# Minibinder mutations against a DUF4468 domain-containing protein

The target was a DUF4468 domain-containing protein, or possibly one domain of it. Its site spanned several strands and neighbouring loops, mixing aromatic and charged side chains with glycines.

Target sequence: MENSLKGFLILLIATICSSHNTFAGDKTPINNTIDSVAAIKKIRADFTLINKQLKFFRKRTKDAFGMSAEGGVVTGYYSKGALKKIHCVFYGETGKTEADYYLNNKNLFFLYKKETVYDKPISLKGFKIKNSTEYRYYLSGGKVIKKIIKPNTSLLLSYSQIEAELEQIMALLDEK

Starting minibinder, 64 residues: MSKFTPEQEDEVRARAMRLAKFLFRQDPRYRAIFERALAASGGDYAPVYVLMRELYLAYMARHQ

In silico complex, binder last:
Amino acid sequence: MENSLKGFLILLIATICSSHNTFAGDKTPINNTIDSVAAIKKIRADFTLINKQLKFFRKRTKDAFGMSAEGGVVTGYYSKGALKKIHCVFYGETGKTEADYYLNNKNLFFLYKKETVYDKPISLKGFKIKNSTEYRYYLSGGKVIKKIIKPNTSLLLSYSQIEAELEQIMALLDEK
Amino acid sequence: MSKFTPEQEDEVRARAMRLAKFLFRQDPRYRAIFERALAASGGDYAPVYVLMRELYLAYMARHQ
Repeated sequence: MENSLKGFLILLIATICSSHNTFAGDKTPINNTIDSVAAIKKIRADFTLINKQLKFFRKRTKDAFGMSAEGGVVTGYYSKGALKKIHCVFYGETGKTEADYYLNNKNLFFLYKKETVYDKPISLKGFKIKNSTEYRYYLSGGKVIKKIIKPNTSLLLSYSQIEAELEQIMALLDEK
Repeated sequence: MSKFTPEQEDEVRARAMRLAKFLFRQDPRYRAIFERALAASGGDYAPVYVLMRELYLAYMARHQ
């Protein structure tokens, strides 16, 4: 068994393309991009509502052995069969990655990630957080319309990288 | 008082248990190893996690 069947590694590596493009696709309809402030406000309201209702959603949980050095856990949250949120944790010896995907009608509209790196393995007494980075991606119309990184020194994922990771995670959730 | 926060203790325990449950399904002898390790540590999951991780990695290396 040579090849990893999953074929993806959930890494917080983005090529440095801090291009907010010079005037974006001039073909883009104004209505799709006009009011980023209103779009961001709606996105915040939407994921807040999902979190508020989370305890009423059905859950489906999968072990993700093979998706990180020590595996992980993926939980899908469904309202009447519609996937609304995916919560992931992926483990490594000196850290973990947590992610929350928020969906509406199969479209990802918000992604929260938290990458935690420890100064030594978590098994050792006195380990402490060396760094912790939070990522927030707001998505609309097939693109990332806002990105927030704290602290602001880490690489970002592109839309295509985000979608590729989501596809792998959803495929795991869909396995019988 | 532990040097771990309650959240860190819960995380270490959860990681140890996830690896252990996987190993238990492969060979029931892993359960005896787990139970002895937990008793020897006095209920401290940090050394149990180390052992379960080592066994898990060794298992995966043999069966990959």

All structures and binding outcomes described here came from computation and were not measured.

Initially, the binder's first helix lay across the target's Phe65, Glu70, Tyr91 and Lys96. Its N-terminal loop met the target loop running from Ile122 to Phe127, while its third helix reached the target's Phe65, Glu70, Glu93, Ile122 and Ser123. Each mutant was built from, and compared with, the incumbent, meaning the best design so far.

## S2E and F4Y

S2E with F4Y was expected to give a far stronger binder, and both were kept. The binder's Tyr4 retained phenylalanine's packing against target Lys125 and Phe127, and added hydrogen bonds to the backbone of Ile122 and Ser123, as its hydroxyl allowed. The binder's Glu2 settled against target Lys125 and Gly126, where serine had found no steady partner. Either mutation could have helped anchor the loop.

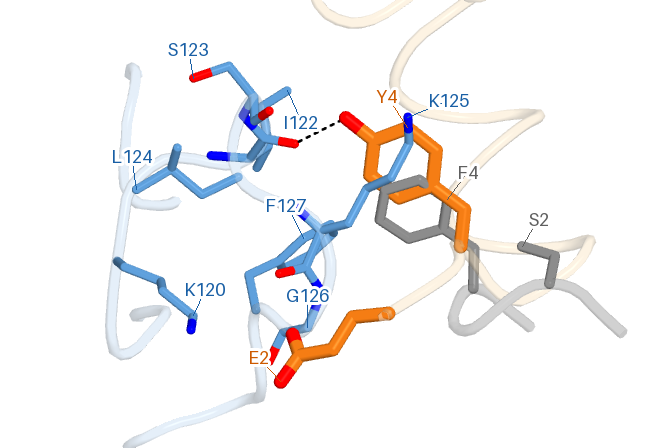
F4Y and S2E beside target Ile122, Ser123, Lys125 and Phe127, with old side chains gray, new ones orange and target residues blue. These views use one predicted model apiece and draw its polar contacts as dashes; the text counts only contacts that most of the models share.

## E2S and E11V

The E2S, E11V mutant was less likely to bind, by the model. The binder's Glu11 had made a salt bridge to target Lys96 and a hydrogen bond to Tyr118; valine instead lay against target Ile122 and Phe127. The restored serine only grazed target Lys125. The new hydrophobic contact apparently did not repay these losses.

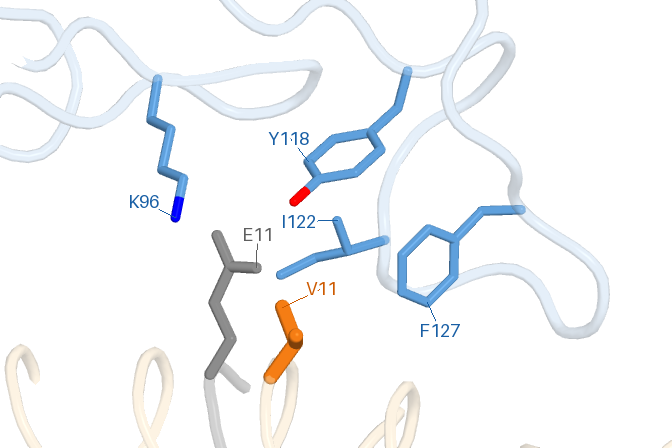
E11V with target Lys96, Tyr118, Ile122 and Phe127.

## Y4I, R18Y, F22M and M60H

Together, Y4I, R18Y, F22M and M60H made binding far less likely, by the model. The binder's Ile4 lost tyrosine's hold on the target loop, a plausible cause. Its Tyr18 hydrogen-bonded to the target backbone at Gly72 instead of Glu70, its Met22 met target Asp63 instead of Phe65, and its His60 reached that phenylalanine.

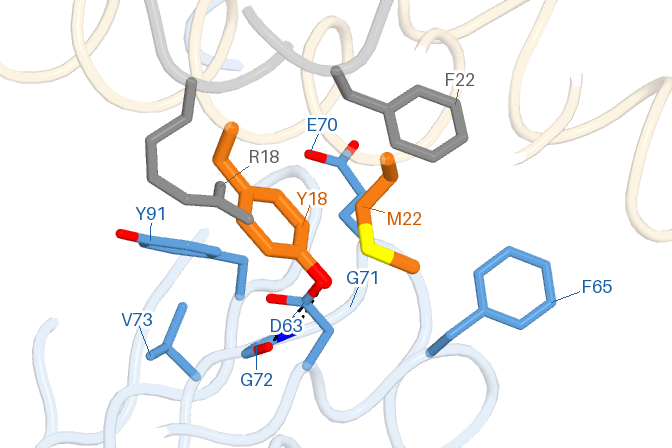
R18Y and F22M with target Asp63, Phe65, Gly72 and Tyr91.

## K3V, E11D, F22M and Y49Q

A much weaker binder was expected from K3V, E11D, F22M and Y49Q. The mutant could not be placed reliably, so no new contacts explained the result. Shortening the binder's Glu11 may have strained its bridge to target Lys96, and replacing its Tyr49 removed a side chain that had touched target Glu70, Ile122 and Ser123.

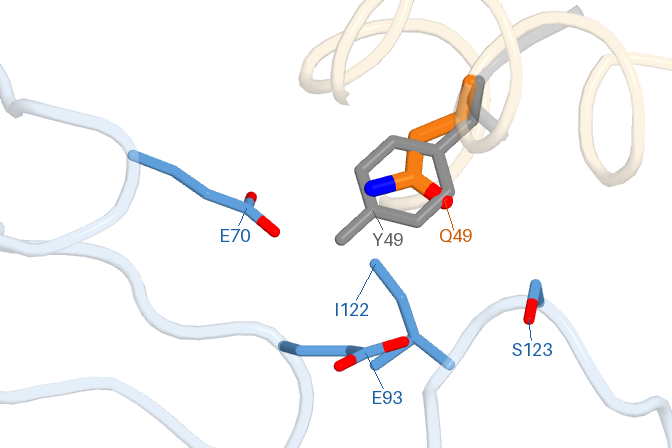
Y49Q laid onto the incumbent's pose, with target Glu70, Glu93, Ile122 and Ser123.

## D10E, R29S, H63N and Q64R

With D10E, R29S, H63N and Q64R, the design was about as likely to bind as before, by the model, and the incumbent stayed. None of these binder positions held a steady contact before or after, although the new Arg64 brushed target Gly66.

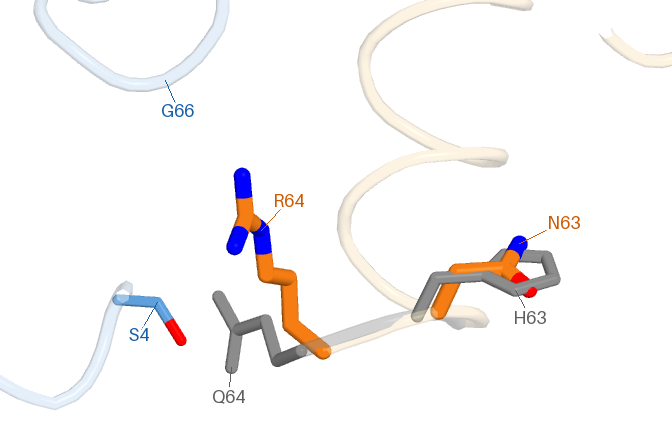
Q64R and H63N near target Ser4 and Gly66, with the old binder laid onto the new pose.

## Y4R, Q8S, A39K and V50L

The mutant carrying Y4R, Q8S, A39K and V50L was expected to be a far weaker binder. Its Arg4 scarcely reached the like-charged target Lys125, and its Ser8 lost glutamine's hydrogen bond to the target's Phe127 backbone. Its Leu50 gained packing on target Ser123, while its Lys39 had no steady partner. A loosened grip on the target loop seemed the likeliest explanation.

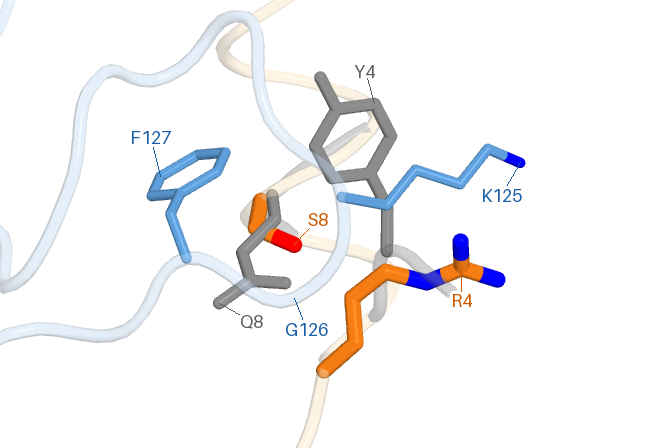
Y4R and Q8S near target Lys125, Gly126 and Phe127, with the old binder laid onto the new pose.

## R15H and L19V

By the model, R15H with L19V was far less likely to bind. The binder's Arg15 had formed a salt bridge with target Glu70 while hydrogen-bonding to the backbone of Gly92 and Gly95. Histidine, shorter and mostly neutral, bonded to the target's Glu70 backbone instead, probably a poor exchange. The binder's Val19 rested on target Phe65.

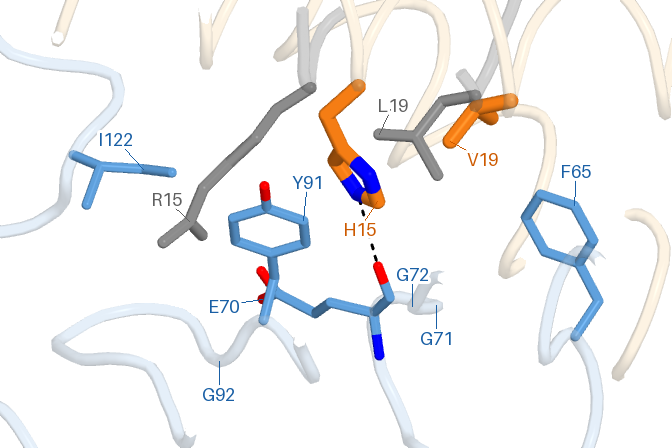
R15H and L19V with target Phe65, Glu70, Tyr91 and Gly92.

## E2D and Y4W

E2D and Y4W were expected to weaken the binder greatly. Its Trp4 spread over target Ser123, Leu124, Lys125 and Phe127 but lacked tyrosine's backbone hydrogen bonds. Its shorter Asp2 kept target Gly126 and lost Lys125. This suggested that aromatic bulk could not replace well-placed polar groups.

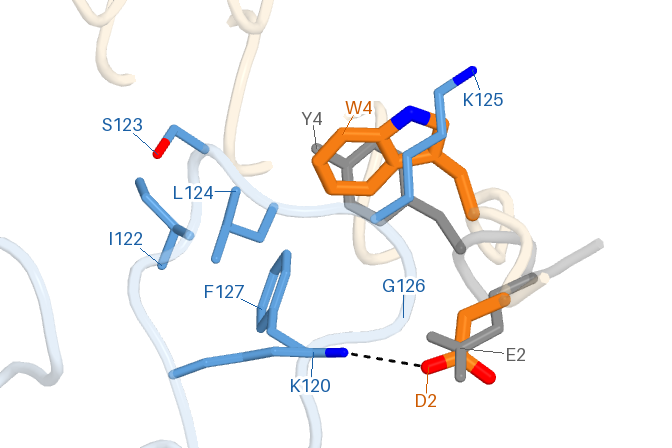
Y4W and E2D along the target loop from Ile122 to Phe127.

## Q8S and D10R

Q8S plus D10R left the design less likely to bind, by the model. The binder's Ser8 still touched target Phe127 but seemed too short for glutamine's backbone hydrogen bond. Binder position 10 had no steady contact either way, so the lost bond was the likelier cause, though the charge reversal could have contributed.

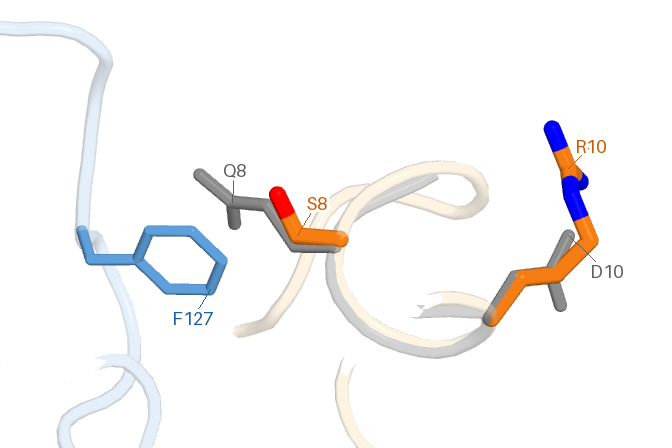
Q8S and D10R with target Phe127, the old binder laid onto the new pose.

## R18L and A46L

A stronger binder was expected from R18L with A46L, and this mutant became the incumbent. Its Leu18 gave up arginine's hydrogen bond to the target's Glu70 backbone but extended its packing beyond Phe65, Gly72 and Tyr91 to Asp63, Gly71 and Val73. Glycines leave a strand's surface open, which may have suited a compact hydrophobic side chain. The binder's Leu46 also added contact with target Lys125, so the credit could not be divided.

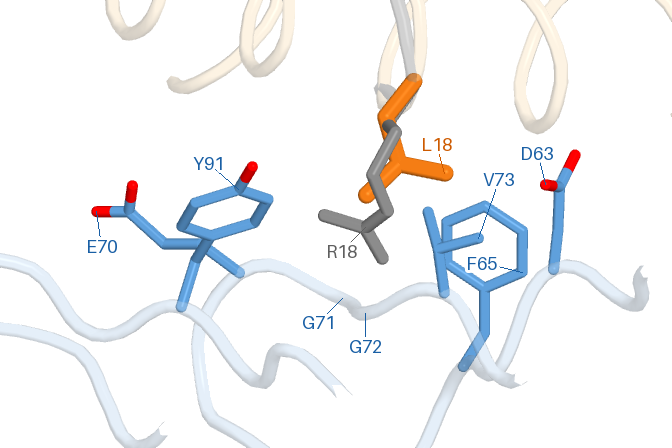
R18L over target Phe65, Gly71, Gly72, Val73 and Tyr91, with the old binder laid onto the new pose.

## D10E, R29S, E54A and Y56H

The combination of D10E, R29S, E54A and Y56H was more likely to bind, by the model, and all four were carried forward. The mutated residues' contacts did not explain why: binder positions 10, 29 and 54 had no steady partners, and His56 merely skimmed target Ala69, whereas tyrosine had leaned on target Phe65. Elsewhere, the binder's Ala14 and Arg25 reached target Tyr91 and Phe65 respectively, hinting at a shift in seating.

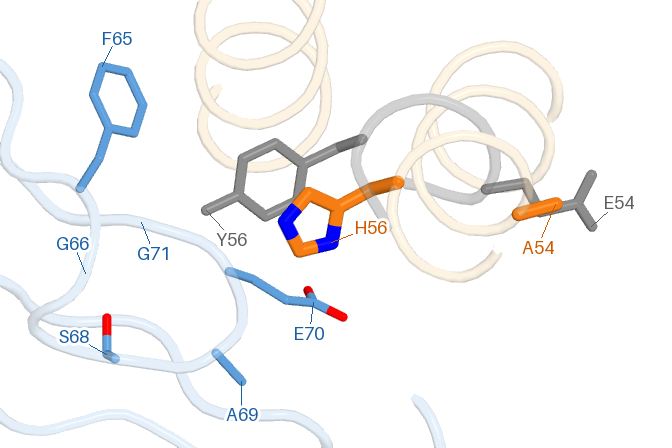
Y56H and E54A with target Phe65, Gly66, Ala69 and Glu70.

## L18F and K21R

L18F with K21R was expected to be a much weaker binder. Its Phe18 shifted toward target Ala64, Phe65 and Glu70, abandoning leucine's contacts with Val73 and Tyr91. Its Arg21 preserved the salt bridge to target Asp63, making an ill-fitting ring the more plausible problem.

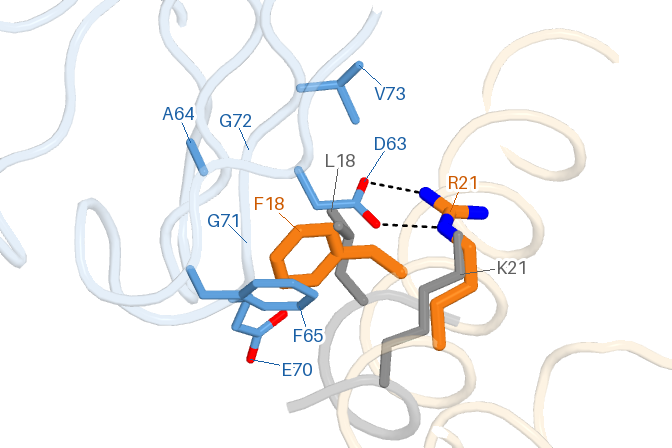
L18F and K21R with target Asp63, Ala64, Phe65 and Val73.

## E11R and R15V

After E11R and R15V, binding was far less likely, by the model. The binder's Arg11 took over the hydrogen bonds to target Gly92 and Gly95, while its Val15 only packed against target Glu70 and Tyr91. The salt bridges from these positions to target Lys96 and Glu70 vanished, so relocating the arginine apparently recovered only part of its role.

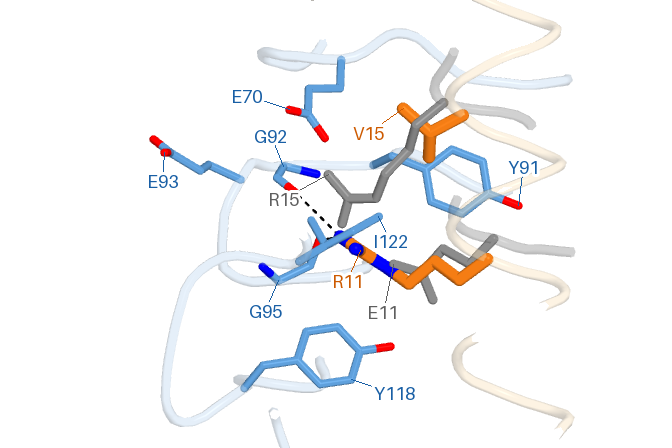
E11R and R15V with target Glu70, Tyr91, Gly92 and Gly95.

## Q8M, R15I, L19H and F22V

Q8M, R15I, L19H and F22V produced what was expected to be a far weaker binder. Its Met8 and Ile15 preserved packing but could not supply the hydrogen bonds to target Phe127, Gly92 and Gly95, or the bridge to Glu70. A new hydrogen bond from its His19 to target Glu70 seemingly fell short of compensating. Its Val22 stayed on target Phe65.

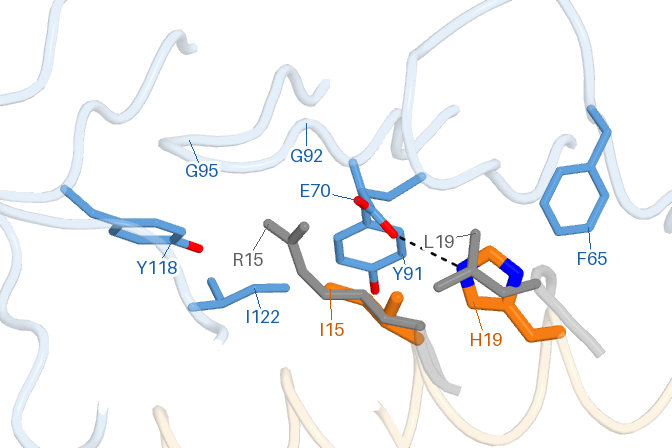
R15I and L19H with target Phe65, Glu70, Tyr91 and Ile122.

## Y4A and R15K

The model rated Y4A with R15K far less likely to bind. The binder's Ala4 had no lasting contact with the loop that tyrosine had held. Its Lys15 kept the bridge to target Glu70 and the bond to Gly92 but missed Gly95, consistent with an amine spanning less than arginine's branched guanidinium.

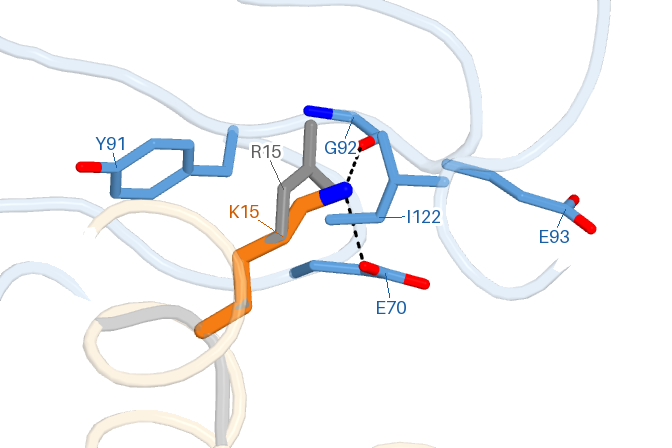
R15K near target Glu70, Tyr91 and Gly92, with the old binder laid onto the new pose.

## R15K and F22Y

Pairing R15K with F22Y was expected to give a weaker binder. Its Lys15 again missed target Gly95, while its Tyr22 sat on target Phe65 as phenylalanine had. This pointed toward a cost for lysine itself, without isolating it.

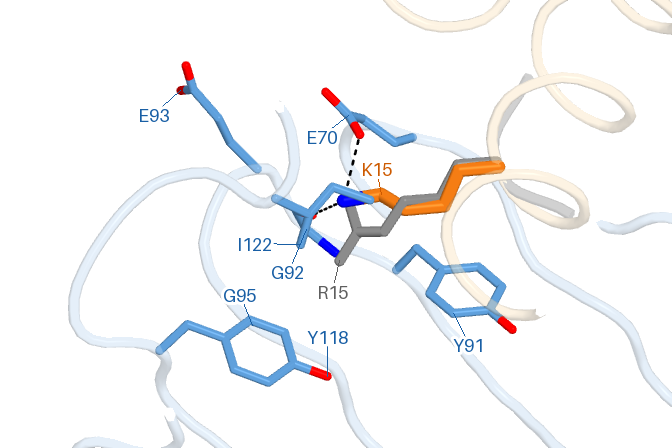
R15K with target Glu70, Tyr91, Gly92 and Gly95.

## R15K and K21S

The R15K, K21S mutant was much less likely to bind, by the model. Besides lacking the bond to target Gly95, it lost the salt bridge between the binder's Lys21 and target Asp63. The binder's Arg25 picked up that aspartate, but the steeper fall than with R15K and F22Y suggested an inadequate substitute.

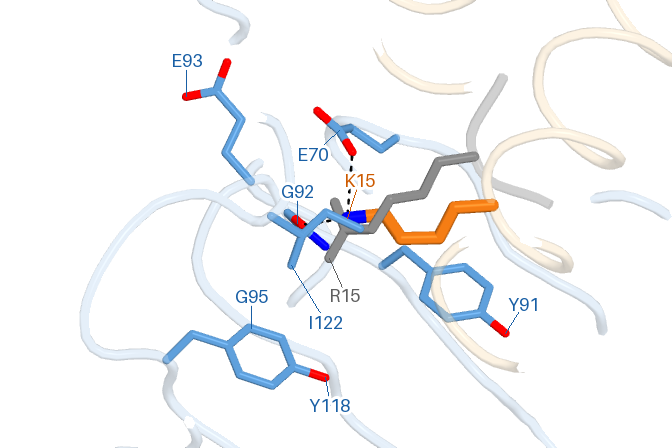
R15K amid target Glu70, Gly92, Gly95 and Ile122.

## E2S, E11V, A14R and L18R

A far weaker binder was expected with E2S, E11V, A14R and L18R. No dependable arrangement of the complex emerged, leaving the cause uncertain. Valine could not pair with target Lys96, and the long arginines may have crowded target Tyr91, where alanine and leucine had sat.

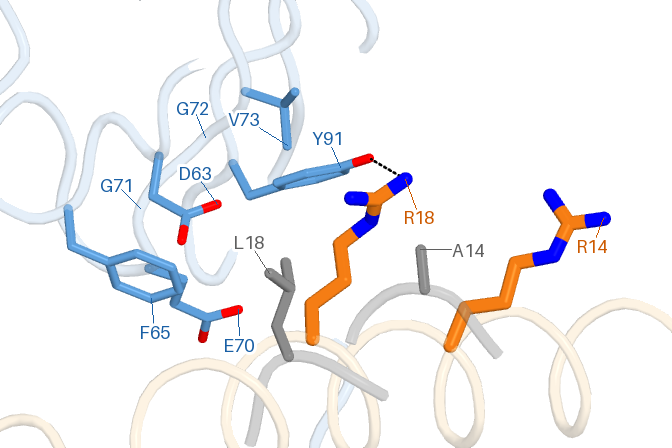
L18R and A14R with target Phe65, Val73 and Tyr91.

## L18R and H56Y

The reversions L18R and H56Y made the design far less likely to bind, by the model. The binder's Arg18 hydrogen-bonded to target Tyr91 but surrendered leucine's packing on Asp63, Gly71 and Gly72, while its Tyr56 returned to target Phe65. Both mutations undid parts of earlier gains, so either could have been responsible.

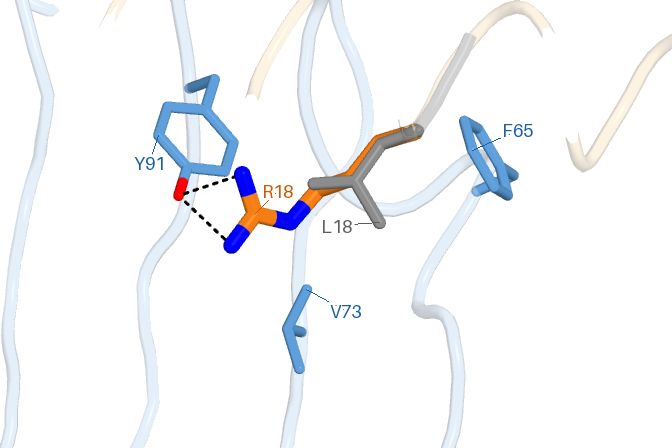
L18R near target Phe65, Val73 and Tyr91, with the old binder laid onto the new pose.

## The final design and what the predictions favored

The best design carried S2E, F4Y, D10E, R18L, R29S, A46L, E54A and Y56H. It had a confidently modelled interface and was expected to be a far stronger binder than the start.

Final sequence: MEKYTPEQEEEVRARAMLLAKFLFRQDPSYRAIFERALAASGGDYLPVYVLMRALHLAYMARHQ

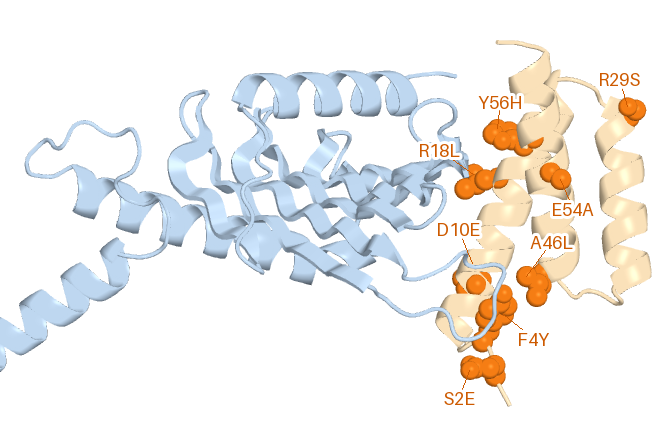
The final complex, with the target pale blue, the binder pale orange and side chains that differ from the start as orange spheres.

Because mutations always came in groups, each positional preference remained an inference. The predictions favored side chains that both packed and hydrogen-bonded to the target's backbone. At the target loop from Ile122 to Phe127, that meant the binder's Tyr4 and Gln8, with Glu2 alongside. At the centre it meant the binder's Arg15, linking target Glu70, Gly92 and Gly95.

Along the first helix, they favored complementary charges, with the binder's Glu11 facing target Lys96 and its Lys21 facing target Asp63, and a leucine at binder position 18 over the glycine-rich strand. The binder's Phe22 on target Phe65, and its Tyr49 and Arg53 at target Glu70, persisted in every incumbent, though their necessity was not established.

The predictions disfavored replacing the binder's Arg15, even with lysine, exchanging its Tyr4 for aliphatic, basic or larger aromatic residues, shortening its Gln8 or Glu11, and putting an aromatic ring or arginine at position 18.